# A nanobody against a Burkholderia transcriptional regulator

The target was a transcriptional regulator from Burkholderia multivorans, or possibly one domain of it. Its site was a mixed surface of loops, helices and nearby strands.

Target sequence: MATKRSQKIPPPQRVEGIVFHVALHFDRWVEVIGVPFEHRGRTWAIHRSTLSDPHTPALYSVSDVETGRSLGHIMEPSIDGARTTAIQIIDRATPEQWTEFFRVAKPRARARTASA

The binder was a 117-residue nanobody that began without a convincing docked position.

Starting sequence: EVQLVESGGGLVQTGGSLRLSCTASGSESKLGSMGWYRQVPGTQYELVAGINSFGITYYEDSVKGRFTISRDNAKNTLYLQMNSLKPEDTGMYYCAGGARGRMLPSWGQGTQVTVSS

Predicted structure:
Amino acid sequence: MATKRSQKIPPPQRVEGIVFHVALHFDRWVEVIGVPFEHRGRTWAIHRSTLSDPHTPALYSVSDVETGRSLGHIMEPSIDGARTTAIQIIDRATPEQWTEFFRVAKPRARARTASA
Amino acid sequence: EVQLVESGGGLVQTGGSLRLSCTASGSESKLGSMGWYRQVPGTQYELVAGINSFGITYYEDSVKGRFTISRDNAKNTLYLQMNSLKPEDTGMYYCAGGARGRMLPSWGQGTQVTVSS
């Protein structure tokens, strides 16, 4: 008779996704889907790293949904880990760092992703 | 403020090796997740290798087994050991990383790697 305690696997969780654009370096953008969360008056989303290789273990990044700017080069192996790291970065941001992160850059050529 | 300075690029023949270094300078910054990116002119940047603050690494498939990313936290230095180099590894290599207390990543100026036949 087995005496090992049984370990239950948690059931799958449903989450809402948000489709948005992540700003890449050098004025490029990529569309992603992410798990949103609110923190410090902004909507953030956890998404697969935009550095593409579908055959590697998933790494997760966090970006501001409105601007598409990614936090601190986050590359975490779990959604919860990425969220936790993001919150720590956001909570430690000085007012100067916060302002710089959201400052509108000088106009530059945008990718032609919109038909306007 | 954090500045990242890459070094170690150069010209090497196919099958050769190079070791890239990236040293963070500035007041007291401790780096979180870091990575090496490369670009052939006119193409998108690609993450070649990454390492987080827990030592978890990522490699692009074309470099697995040939490249090794590592970090020395005492020296605030990131390394990329590149072995068995191929002509398709040619490109400008950039170090990038998130500094503690900074919301935006820092990028270096890049170091050229050229692999001849």

Every structure and outcome described here was computed, and none was measured. Residues are numbered sequentially along each chain, without an antibody numbering scheme. Replacements were always in the binder, each made on the best design so far, the current lead.

## CDR2 and the target's loops

The mutant with N to R at position 52 in CDR2 and R to K at position 102 in CDR3 was predicted to bind about as well as the starting design. Neither docked convincingly, so there were no contacts to compare, and the starting design stayed.

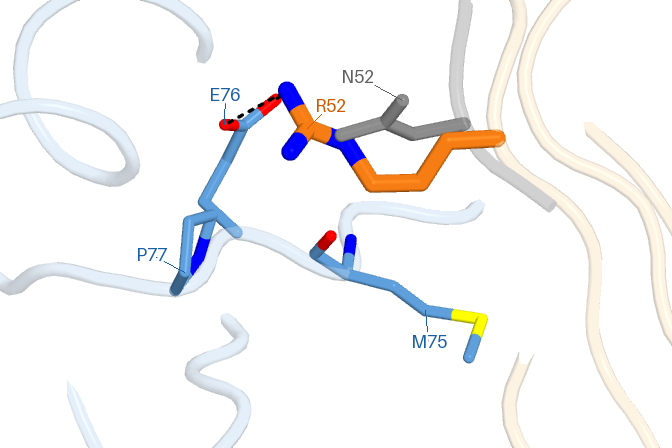
N to R at binder position 52 near target M75, E76 and P77, with the old side chain gray, the new one orange and target residues blue. Throughout, dashed lines are the polar contacts of just the one model drawn; the text goes by what most predictions agree on, which may be fewer bonds.

G to P at position 50, also in CDR2, brought no real change in predicted binding. The model did now place the binder, with the proline ring against target L51, but that contact offered no clear advantage and the glycine was kept.

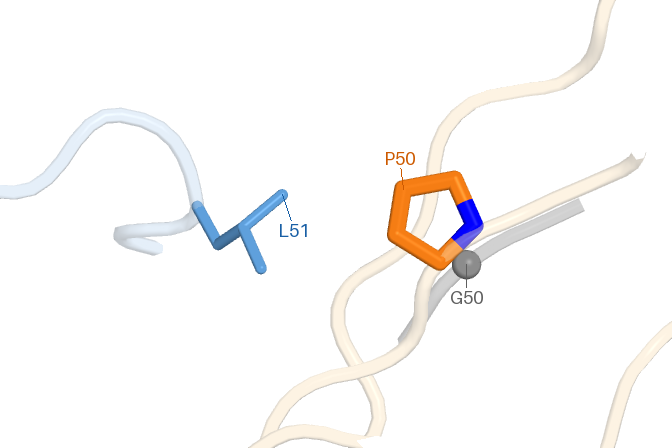
G to P at binder position 50 beside target L51, with the old binder laid onto the new pose.

With N to M at position 52, predicted affinity improved. The binder now had a defined position, and the methionine rested against target L59 and M75. A nonpolar side chain probably suited this greasy patch better than the polar asparagine or the charged arginine had. This mutant became the current lead.

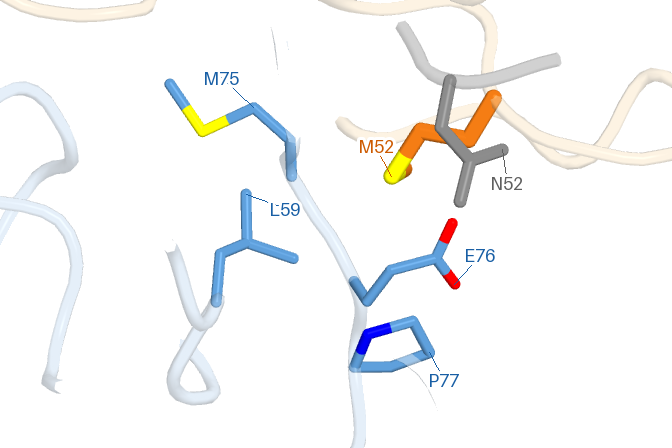
N to M at binder position 52, with target L59, M75, E76 and P77.

## CDR3 and CDR2 across the site

A to M at position 96 together with R to N at position 102, both in CDR3, made for a worse binder in the model. Binder A96 had only grazed target H73, and binder R102 had brushed target G72, I89 and Q97. The mutant had no reliable placement and was dropped. Methionine may have been too large, but the two replacements could not be separated.

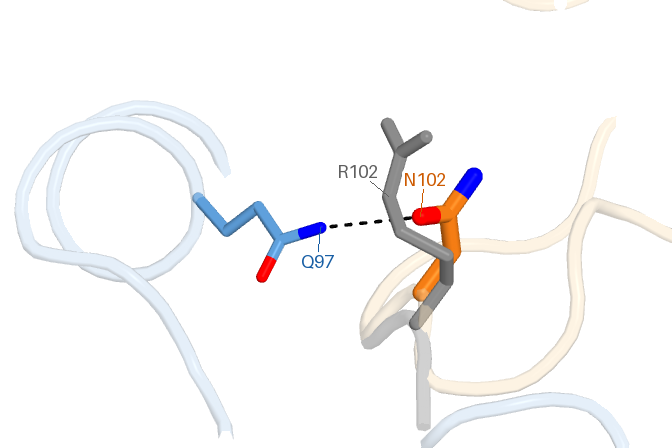
R to N at binder position 102, near target Q97.

The mutant with M to I at position 52 and R to L at position 100 in CDR3 was predicted to bind more strongly than the current lead. Isoleucine kept the contact with target M75, though not with L59. Binder R100 had sat close to target R92, positive beside positive, whereas leucine just touched it. Relief of that repulsion was a plausible explanation, although neither replacement was tested alone. Both were carried forward.

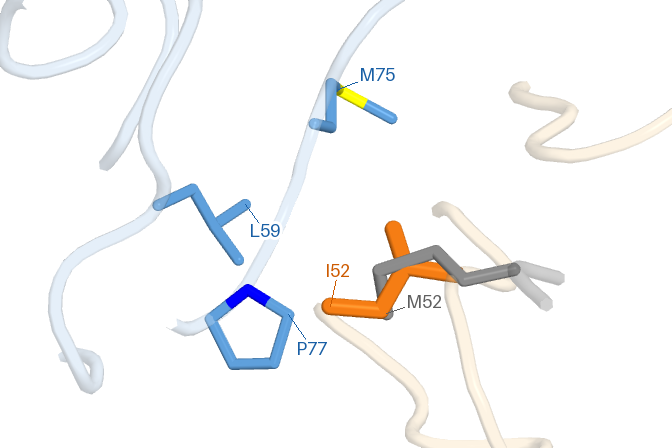
M to I at binder position 52, with target L59, M75 and P77.

Y to E at position 58 in CDR2, with R to S at position 102, produced a large decrease in predicted binding. The tyrosine had lain against target T56 and L59, while the arginine had made only glancing contacts. The mutant no longer docked convincingly and was discarded. Exchanging an aromatic ring for a carboxylate near target D53 seemed the likelier cause.

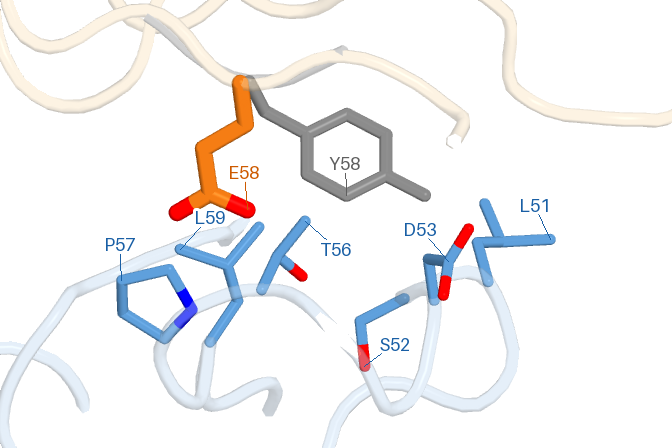
Y to E at binder position 58, laid onto the earlier pose, with target L51, S52, D53, T56, P57 and L59.

With Y to Q at position 58 and L to W at position 104 in CDR3, predicted affinity was severely compromised. The tyrosine's packing on target T56 and L59 and the leucine's on target E100 and F101 gave way to an uncertain placement. Glutamine is neutral, so the missing ring may have mattered regardless of charge, but the bulky tryptophan could also have been responsible. The current lead stayed.

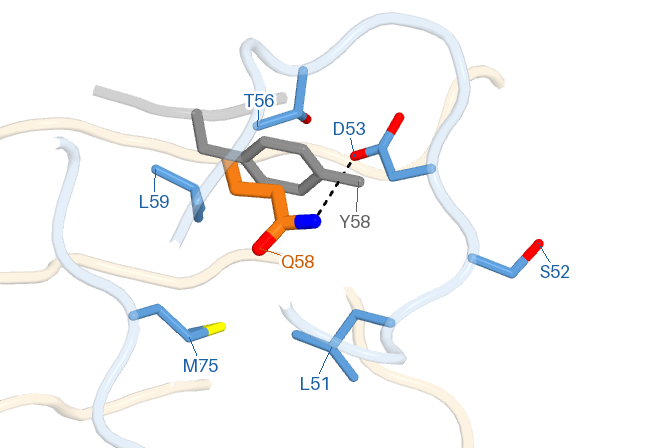
Y to Q at binder position 58, with target L51, S52, D53, T56, L59 and M75.

L to F at position 104, on its own, made for a better predicted binder. Phenylalanine kept the contacts with target E100 and F101 and also reached target R69; a flat ring can lie well against both aromatic and arginine side chains. The rest of CDR3 appeared to settle too. Binder L100 packed against target R92, the backbone of binder G101 hydrogen-bonded to target Q97, and binder M103 packed against that same glutamine. This became the current lead.

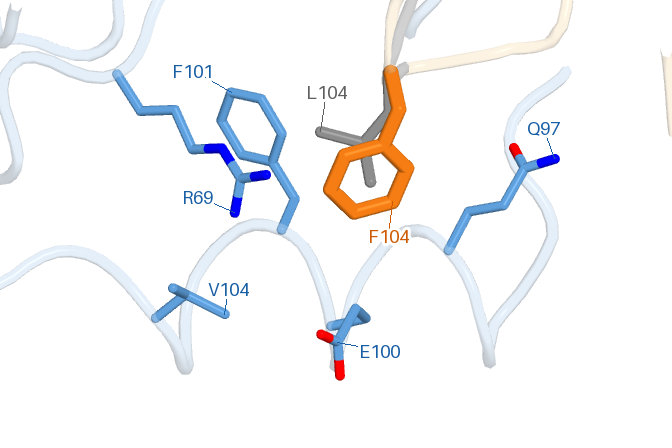
L to F at binder position 104, with target R69, Q97, E100, F101 and V104.

## CDR1 and the loop around target H73

The mutant with S to Y at position 33 in CDR1 was predicted to bind far more weakly than the current lead. The serine had been hydrogen-bonded to both the backbone and the side chain of target H73. With tyrosine the model found no dependable placement, probably because the ring could not fit where the two chains came so close. Serine was retained.

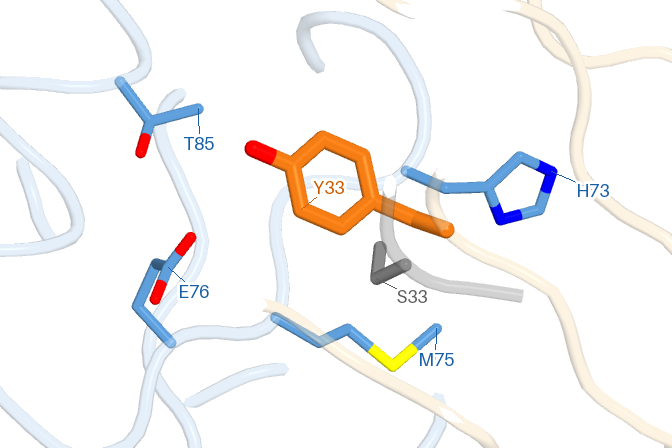
S to Y at binder position 33, with target H73, M75, E76 and T85.

S to N at position 33 with P to D at position 105 in CDR3 gave a decrease in predicted binding. The binder docked differently. The asparagine had left target H73 to hydrogen-bond with the backbone of target L71 and pack against L71 and G72. Where proline had rested on target G72, aspartate lay against target L24 and T50 and formed a salt bridge with target R28. These new contacts evidently did not make up for the old arrangement, and neither replacement was kept.

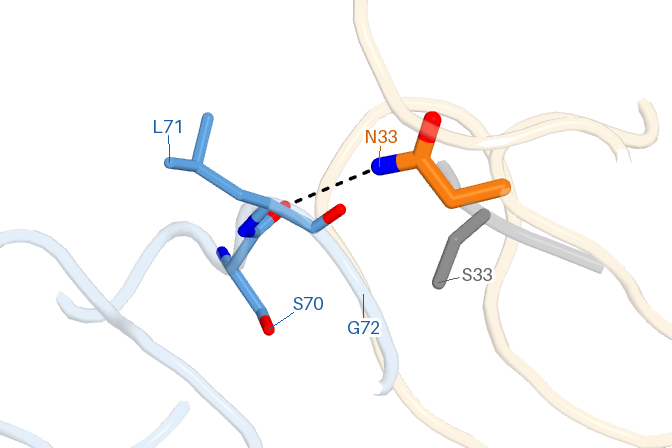
S to N at binder position 33, with target S70, L71 and G72 and the old binder laid onto the new pose.

## CDR3 along the target's helices

With L to P at position 100 and F to A at position 104, predicted affinity was compromised. Proline only brushed target R92, against which leucine had packed. Alanine gave up target E100 and F101 and merely grazed target R69 and G72. Binder Y58 also lost its contact with target S52, and binder M103 its packing on target Q97. Less buried surface probably explained the result, and the current lead stood.

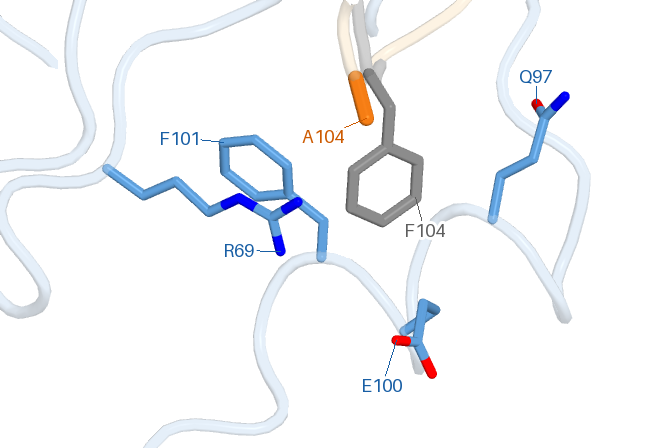
F to A at binder position 104, with target R69, Q97, E100 and F101.

A to T at position 96 with M to L at position 103 made for a much worse binder in the model. The alanine had only skimmed target H73, but the methionine had nestled among target L71, A93, Q97, W98 and F101, with a backbone-to-backbone hydrogen bond to target G72. The mutant could not be placed reliably and was set aside. Branched leucine may have fitted that pocket poorly, although the threonine could also have contributed.

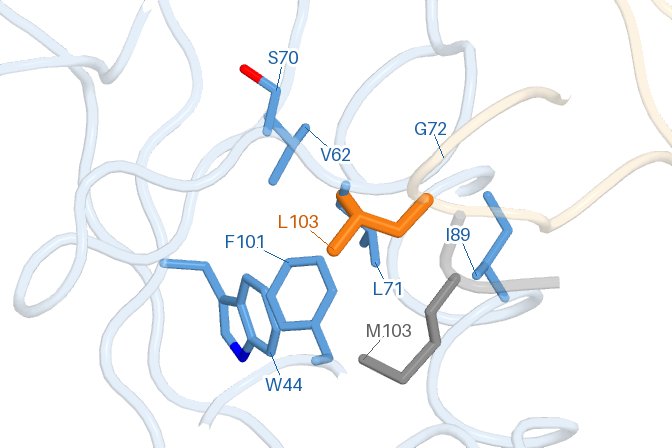
M to L at binder position 103, laid onto the earlier pose, with target W44, V62, S70, L71, G72, I89 and F101.

The mutant with only M to P at position 103 was predicted to bind far more weakly. The methionine's contacts were lost along with any convincing docking. Proline is too short to fill the same pocket, restricts the backbone and has no amide hydrogen to donate, so it probably disturbed both the packing and the pairing with target G72. Methionine stayed.

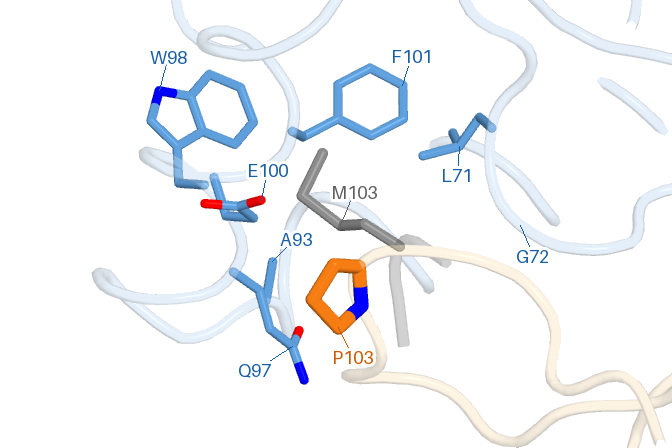
M to P at binder position 103, laid onto the earlier pose, with target L71, G72, A93, Q97, W98, E100 and F101.

G to D at position 101 with R to S at position 102 produced an increase in predicted binding. The aspartate kept the backbone hydrogen bond to target Q97 and packed against target R92, a contact that binder L100 gave up. Serine grazed target G72, I89 and Q97 much as arginine had, and binder M103 gained a backbone hydrogen bond to target Q97. A more negative loop may have suited the neighborhood of target R92, though no salt bridge was modelled and neither replacement was isolated. Both entered the current lead. Serine's presence here also pointed to position 58 as the source of the loss when it was paired with glutamate.

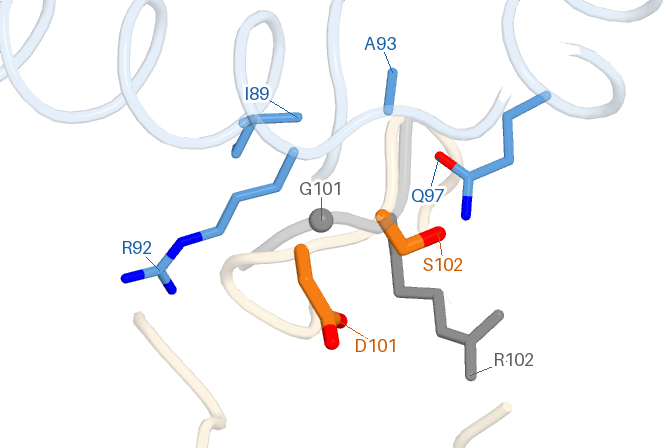
G to D at binder position 101 and R to S at position 102, with target I89, R92, A93 and Q97.

## Contacts across the three CDRs

With Y to L at position 58 and L to F at position 100, predicted affinity was badly compromised. The tyrosine had packed against target S52, T56 and L59 and hydrogen-bonded to target T56 and the backbone of D53. Binder L100 had only brushed target T85, Q88, I89 and R92. The mutant had no credible placement and was not kept. Leucine could replace neither the tyrosine's flat face nor its hydroxyl, though crowding by the new phenylalanine remained possible.

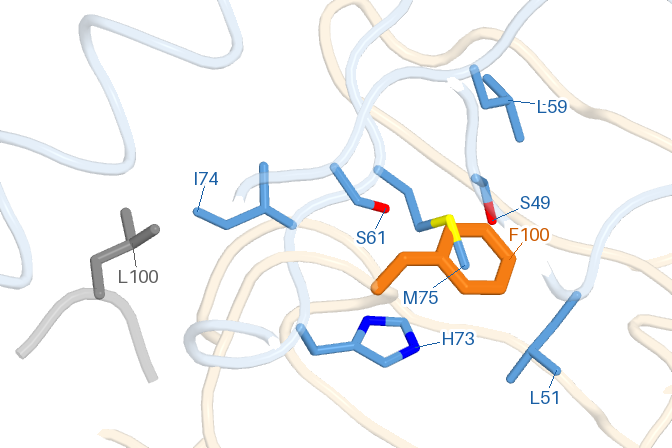
L to F at binder position 100, laid onto the earlier pose, with target S49, L51, L59, S61, H73, I74 and M75.

Reverting F to L at position 104 left an essentially unchanged binder in the model. Of the phenylalanine's contacts with target R69, Q97, E100 and F101, leucine kept only F101. Binder D101 also lost its packing on target R92, and binder M103 its backbone hydrogen bond to target Q97. The contacts did not explain why this cost so little, but the ring's earlier advantage apparently depended on the surrounding sequence. Phenylalanine stayed.

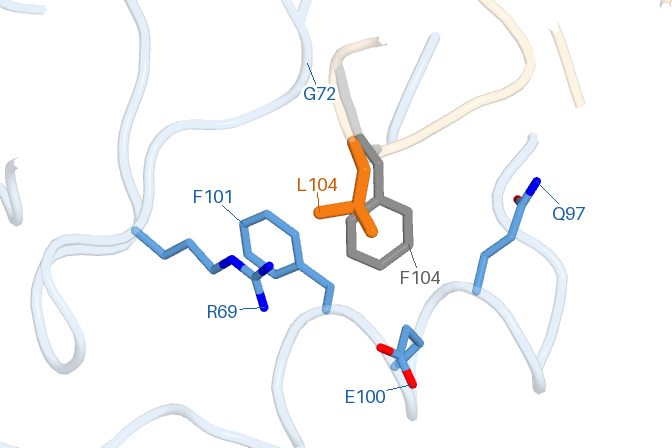
F to L at binder position 104, with target R69, G72, Q97, E100 and F101.

The mutant with S to N at position 33 alone was predicted to bind far more weakly than the current lead. Asparagine kept a backbone hydrogen bond to target H73 and added one to the backbone of target M75, but lost the serine's other bonds to H73 and its packing on M75. Binder D101 gained a salt bridge with target R92, while both it and binder M103 lost their backbone bonds to target Q97. Even this modestly larger side chain seemed to unseat the interface, and serine was retained.

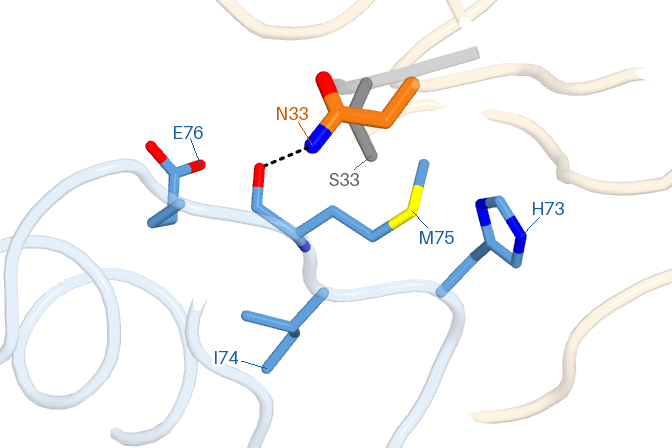
S to N at binder position 33, with target H73, I74, M75 and E76.

## What this target wants

The best design overall carried N to I at position 52, R to L at position 100, G to D at position 101, R to S at position 102 and L to F at position 104. It was predicted to bind far better than the starting design, with a confidently modelled interface.

Final sequence: EVQLVESGGGLVQTGGSLRLSCTASGSESKLGSMGWYRQVPGTQYELVAGIISFGITYYEDSVKGRFTISRDNAKNTLYLQMNSLKPEDTGMYYCAGGALDSMFPSWGQGTQVTVSS

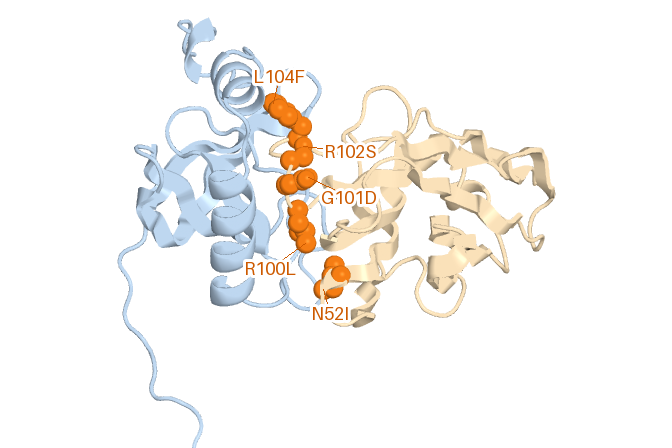
The final complex, with the target pale blue, the binder pale orange and the side chains that differ from the start as orange spheres.

The predictions favored a small serine at binder position 33 to hydrogen-bond with target H73, and methionine at binder position 103 to fill the pocket by target L71, W98 and F101. They favored a nonpolar side chain at binder position 52 against target M75, and phenylalanine or leucine at binder position 104 against target F101. Tyrosine at binder position 58 appeared to supply both packing and hydrogen bonds around target T56, although it was only ever replaced alongside another residue. Near target R92, the preferred CDR3 had shed its arginines and gained an aspartate.

The binder's framework contributed too, though it was never varied. Binder Y37 and L47 met target L51, with Y37 also bonding to target H73, while binder Q39, Q44, Y45 and W107 covered target L24 to F26.

The predictions argued against larger residues at binder position 33, proline at 103 and, less directly, enlarging the alanine at 96, losing the tyrosine at 58 or placing positive charge beside target R92. A new salt bridge was not enough to improve predicted binding when the hydrogen bonds to target H73 were disturbed.